Mutations in a minibinder against the bacterial protein PtsN

The binder covered a surface of PtsN, the bacterial PTS IIA-like nitrogen-regulatory protein, made of two adjoining parts. One was a helix face rich in leucine and alanine, with charged residues toward either end. The other was a mostly loop-built patch where isoleucines lay beside an arginine and a histidine.

Target sequence: MSILSLLSSDRVFNNLEGGSKKRTLEIISEHLAQSHSDLAEEAVFSGLINRERLGSTGIGDGVAIPHCRLPGLQEAVGVFVRLATPVDFDAIDNRPVDLMFFLLVPEDACDQHLATLGALAEAFSKEENRNKMRSAASDSELMQILESTFN

Starting sequence of the 82-residue minibinder: SKSIEEMMVESVGENLSQKIASKDLNEKELKKKAREVFKIVFLLFFGYTDKEKEDRLFKEVYKIVKKNYKEYRKEYLKKKLQ

Computed backbone of the complex, before any changes:
Amino acid sequence: MSILSLLSSDRVFNNLEGGSKKRTLEIISEHLAQSHSDLAEEAVFSGLINRERLGSTGIGDGVAIPHCRLPGLQEAVGVFVRLATPVDFDAIDNRPVDLMFFLLVPEDACDQHLATLGALAEAFSKEENRNKMRSAASDSELMQILESTFN
Amino acid sequence: SKSIEEMMVESVGENLSQKIASKDLNEKELKKKAREVFKIVFLLFFGYTDKEKEDRLFKEVYKIVKKNYKEYRKEYLKKKLQ
């Protein structure tokens, strides 16, 4: 499965005003519930928060990959977010986060989940990719950068 | 039945082998890159750090990566020439 197949133009946000870790998770959970009738906002938010309680998904260099497995979800869903103002995320390098890839996966897709996390981690490990994402002027330009990054 | 650790080793090892084949890496560079990515996947999947467990699982992952890299590199180059 390609990382691009997880995204759509309505799930890419440039310069989102998050305010905080928790508020950003709430905003994205609400958006997903509005656009996906099979997702409940409280279930998405609870899944993401419960995963964060195990330990932050902030992997360093201003990047986080909030993720969880959701009962009842049929296909994996991704959301890419660039925050206007970096937020405290308790990341492993103690730096605030401005780039986020949200990943929701079906409960029974463990191999796919691991493979997708590996691909995301590899892509975000490259400073070049992070720099391009931070240079976007619009949601549309950010989507184009993601298409070139994950193709 | 496979344990979560066994699934992690197999899935991450296979995926990582394929992804890093886009680069021409010597053995030292290959191991370093594989470790960098695996450390992140370990954190994301388990939600905690545990150096002993990370080292043990990485050793198994890297056996897969080292075994498969040369063949995936060859396949990558063939596709690029088409």

Every structure and every effect on binding described here was a computational prediction, not an experimental measurement. Each mutant was made from, and compared with, the best design so far, called the template.

1. L43->E, in the binder's second helix, ranked lower than the starting design. The leucine had rested against target I92 while its backbone hydrogen-bonded to target R51. The mutant could not be placed reliably, so its contacts were unknown, but a carboxylate was plausibly a poor neighbor for isoleucine.

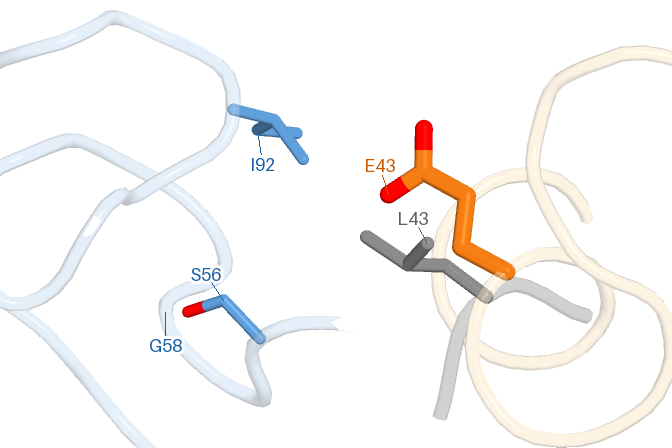
L43->E laid onto the template's pose near target S56, G58 and I92, with the old side chain gray, the new one orange and target residues blue. Here and below, any dashes link polar atoms that lie close in one sampled model; the text goes by what most predictions agree on, which may be fewer bonds.

2. V37->A was predicted to impair binding. In the second helix, the valine had leaned on target E122. No dependable model of the mutant complex emerged; the loss of two methyl groups may have left the side chain too short to reach the target helix.

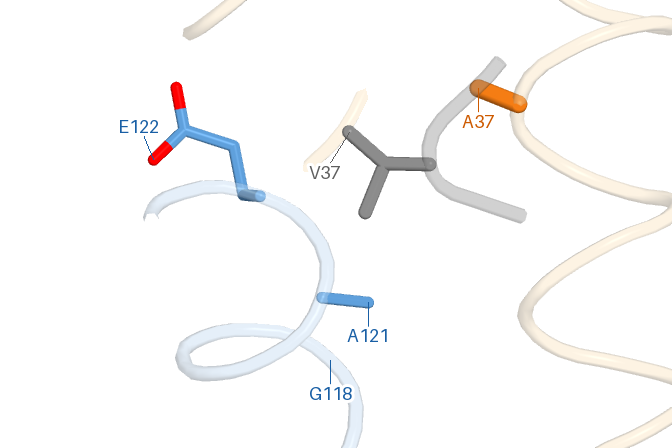
V37->A with target G118, A121 and E122.

3. I40->L was disfavored by the calculation. This second-helix isoleucine had bridged the two parts of the site, touching target I59 in a loop and A121 in the helix. The mutant's position was uncertain. Since both residues are hydrophobic and equal in size, the location of the branch probably mattered.

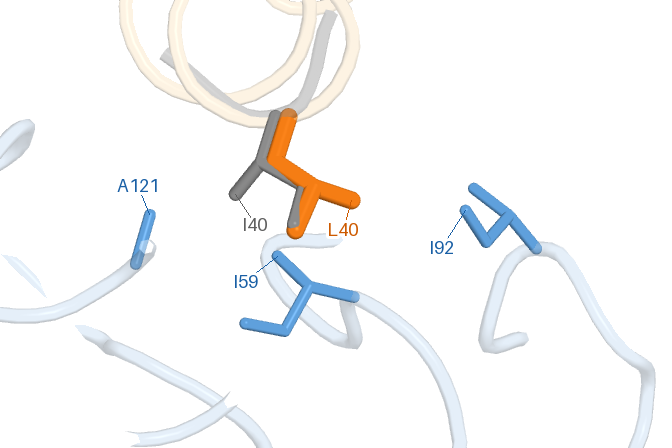
I40->L with target I59, I92 and A121.

4. M8->S was expected to hurt binding. The methionine, in the binder's first helix, had lain against target L114. The calculation found no trustworthy arrangement for the mutant, whose short, polar serine would presumably cover that leucine poorly.

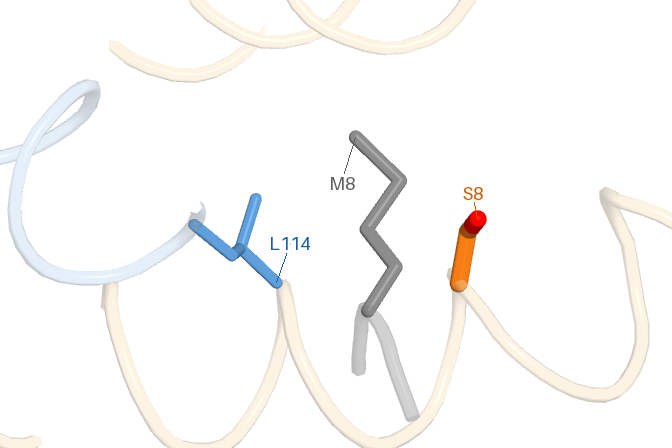
M8->S beside target L114.

5. With L44->F, predicted affinity was far lower. From the second helix, the leucine had nestled among target T57, I59, I65, H67 and L117, and its backbone had hydrogen-bonded to target R51 and H67. The mutant could not be placed with confidence, suggesting that this pocket did not readily accept a larger, rigid ring.

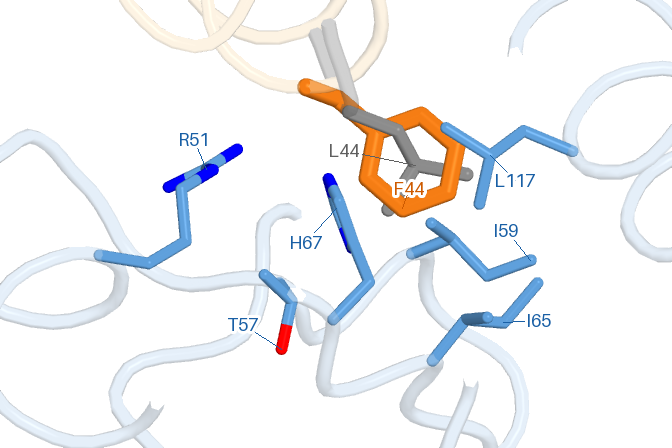
L44->F among target R51, T57, I59, I65, H67 and L117.

6. V41->Q ranked far lower. The valine, also in the second helix, had only grazed target L117, G118 and A121, and the mutant gave no reliable complex, so contacts alone did not explain the size of the loss. The helices may have approached too closely here to admit a longer, polar side chain.

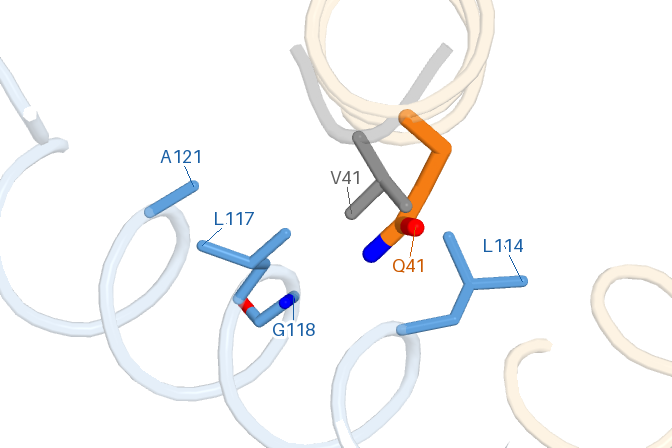
V41->Q with target L114, L117, G118 and A121.

7. L44->H was strongly disfavored by the calculation. The leucine's fit among target I59, I65, L117 and their neighbors gave way to an unresolved binding mode. Histidine is flat like phenylalanine, and its ring nitrogens need hydrogen-bond partners, so both shape and polarity may have counted against it.

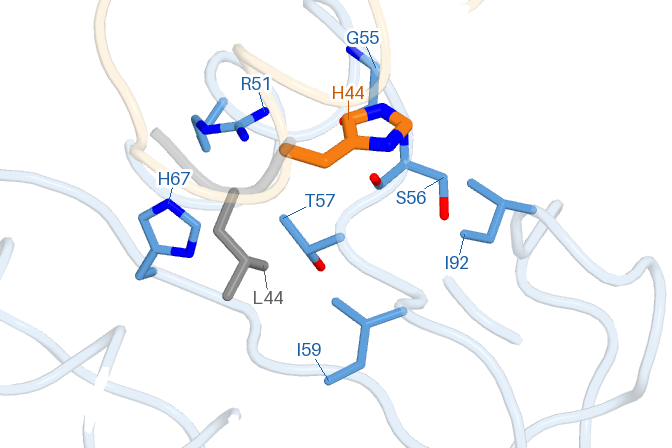
L44->H with target R51, T57, I59, H67 and neighboring residues.

8. F45->L ranked about level with the template and was not carried forward. The second-helix phenylalanine had touched target C110, H113 and L114, whereas leucine kept only L114. Hydrophobic cover of L114 therefore seemed to be the main job of this position, with the ring's wider reach adding little.

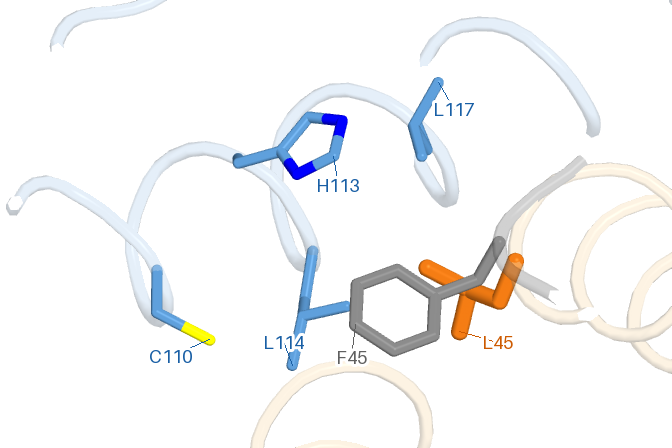
F45->L with target C110, H113, L114 and L117.

9. L43->A was predicted to impair binding severely. No reliable structure showed what became of the contact with target I92 or the backbone hydrogen bond to target R51. Alanine could in principle make the same bond, so the result pointed to a need for side-chain bulk.

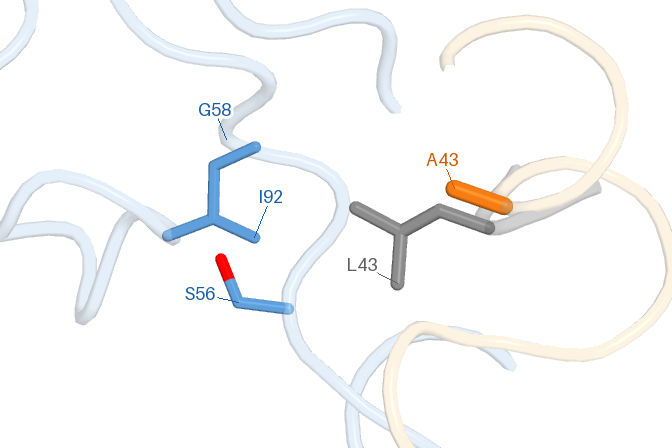
L43->A laid onto the template's pose near target S56, G58 and I92.

10. With K23->E, predicted affinity was far higher, and this mutant became the template. The lysine, in a binder loop, had sat close to target K126, and reversing its charge probably relieved that repulsion. The glutamate had a like-charged neighbor of its own, target E122, apparently at a smaller cost. Elsewhere, binder V41 gained packing against target L117, which may also have contributed.

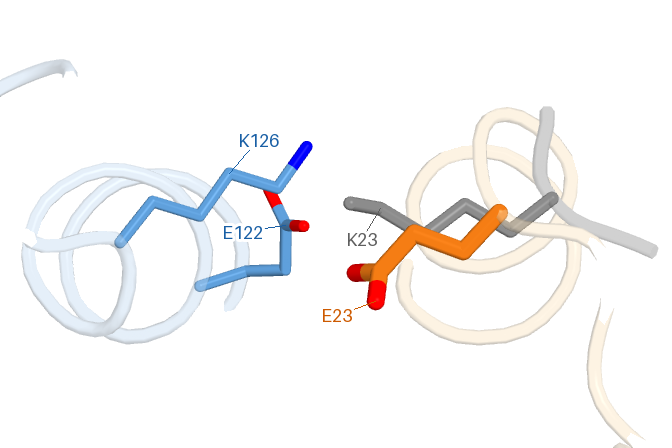
K23->E with target E122 and K126.

11. L44->M ranked far below the new template. The leucine had still occupied the pocket around target I59, I65 and L117, while the methionine mutant could not be positioned with any certainty. Methionine is hydrophobic and of similar size, so this result, alongside phenylalanine and histidine, suggested a preference for leucine's compact, branched shape.

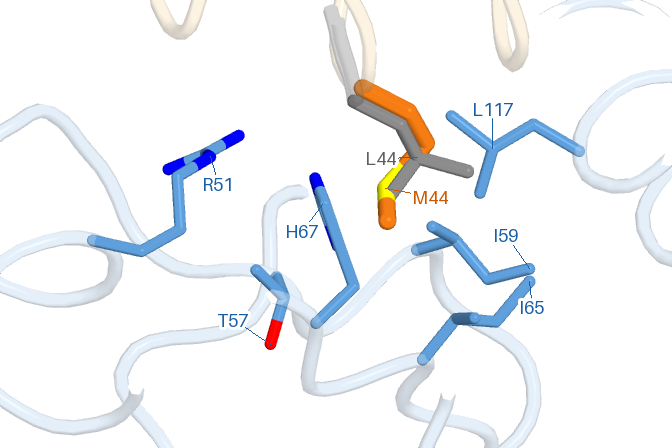
L44->M among target R51, T57, I59, I65, H67 and L117.

12. E23->W was expected to hurt binding, so E23 stayed. Tryptophan packed against target E122, replacing the like-charge pairing, and binder S11 gained contact with target L114. However, binder V41 lost its packing on target L117, and binder F45 lost target H113 and L117. The bulky ring may have shifted the binder enough to trade central contacts for peripheral ones, and it also gave up any charge attraction to target K126.

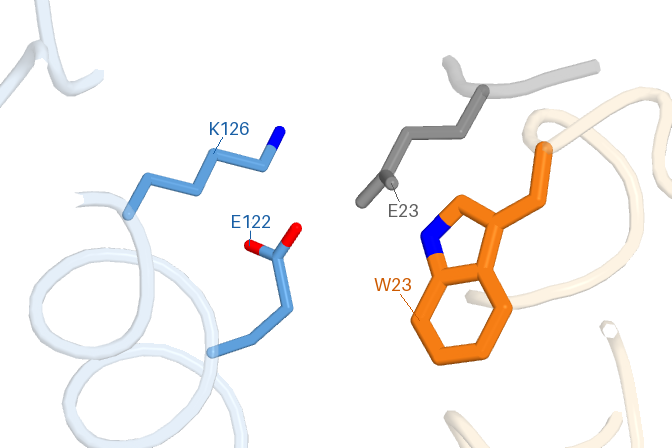
E23->W with target E122 and K126.

13. G47->L was heavily disfavored by the calculation. The glycine, in a loop after the second helix, had made only glancing contact with target R51, L54 and G55, and the mutant's placement remained in doubt. Leucine may have lacked room there, or the loop may have needed a backbone conformation that glycine adopts more easily.

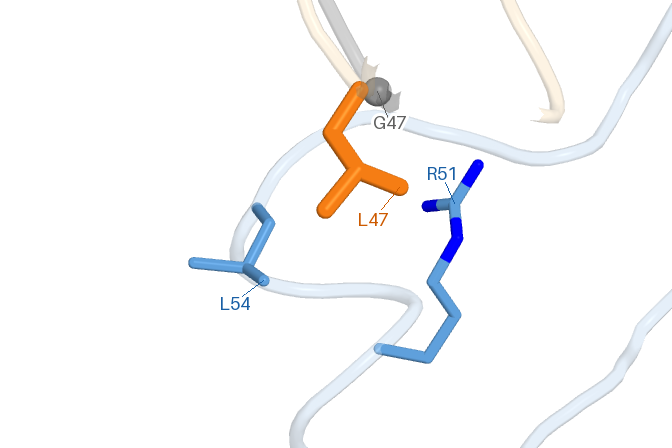
G47->L beside target R51 and L54.

14. L43->Y was predicted to improve binding and joined E23 in the template. In the preceding template, the leucine's only clear interaction had been its backbone hydrogen bond to target R51. Tyrosine kept that bond, lay against target G55, S56 and I92, and hydrogen-bonded to the backbone of S56. A broad ring with a polar tip seemed to suit these loops, offering coverage that neither alanine nor glutamate could supply.

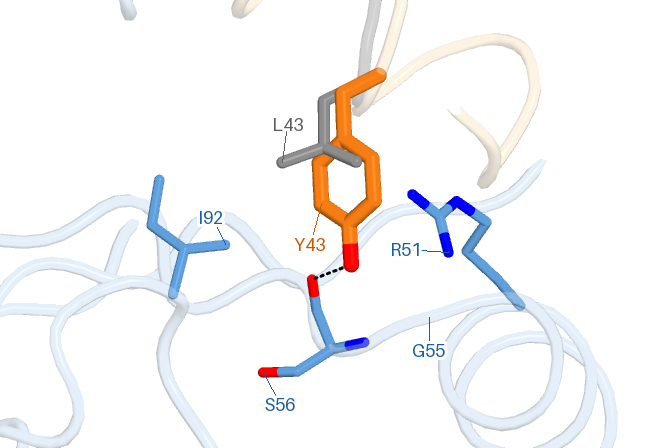
L43->Y with target R51, G55, S56 and I92.

15. N15->T ranked far higher and was carried forward with E23 and Y43. The first-helix asparagine had touched target A115 and A119 and hydrogen-bonded to the backbone of A119. Threonine gave up that bond, retained both alanine contacts and added target G118. On this flat patch of small residues, close packing by a branched side chain appeared to be worth more than the hydrogen bond.

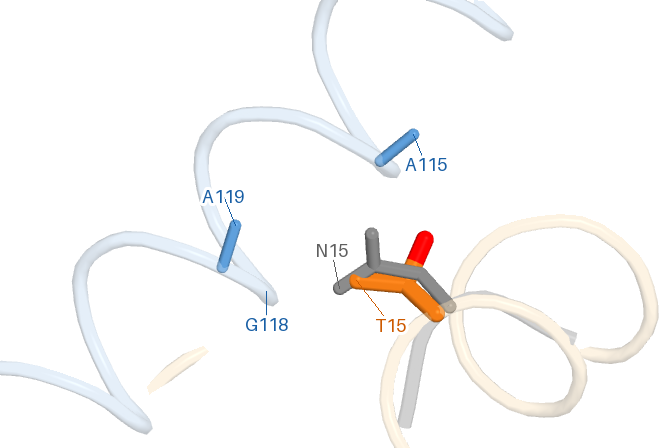
N15->T with target A115, G118 and A119.

16. With M8->E, predicted affinity was far lower, and the template was unchanged. Glutamate touched target L114, as methionine had, and also reached C110, but it brought a negative charge close to target D111. Packing was lost elsewhere, between binder T15 and target G118, binder V41 and target L117, and binder F45 and target C110. Repulsion probably unsettled the interface, and together with the serine result this argued for a nonpolar residue at binder position 8.

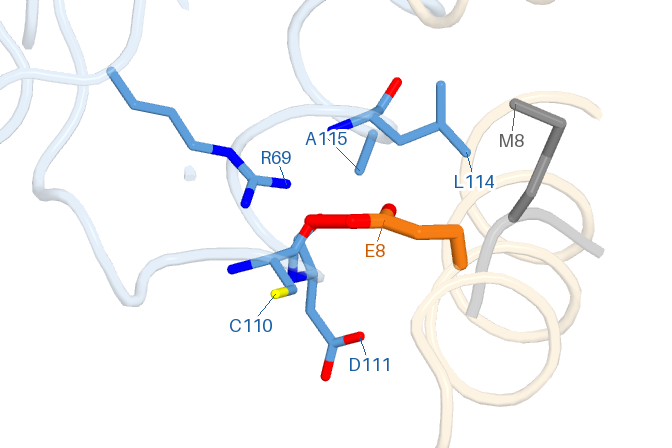
M8->E with target R69, C110, D111, L114 and A115.

The best design overall was mutant 15, which carried K23->E, L43->Y and N15->T. It ranked far higher than the starting design, and its interface was modelled with confidence.

Final sequence: SKSIEEMMVESVGETLSQKIASEDLNEKELKKKAREVFKIVFYLFFGYTDKEKEDRLFKEVYKIVKKNYKEYRKEYLKKKLQ

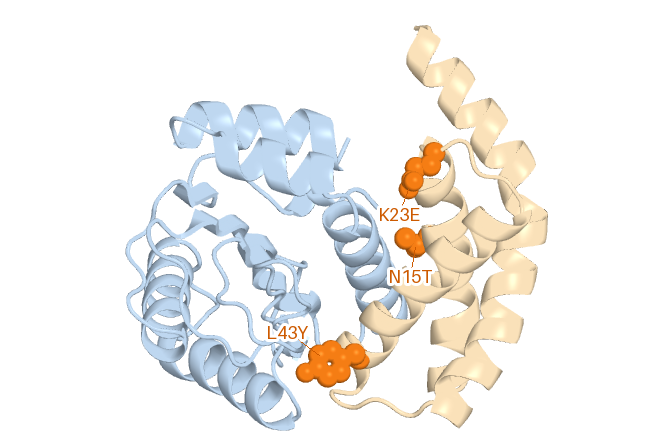
The whole final complex, with the target pale blue, the binder pale orange and the side chains changed by N15->T, K23->E and L43->Y as orange spheres.

The predictions favored a closely fitted hydrophobic core on the binder's second helix: L44 in the pocket around target I59, I65 and L117, I40 spanning target I59 and A121, and compact V37 and V41 facing the target helix. They also favored nonpolar cover for target L114, from binder M8 and from either phenylalanine or leucine at position 45. Around that core, the preferred binder residues were tyrosine at 43 against the target's S56 loop, threonine at 15 on the alanine and glycine patch, glutamate at 23 near target K126, and glycine at 47.

The calculation disfavored reshaping binder positions 40 and 44, even conservatively, shrinking 37 or 43 to alanine, and placing bulky residues at 23 or 47. It also argued against polar replacements at 8, 41 and 44, a carboxylate at 43, a positive charge beside target K126 and a negative one beside target D111.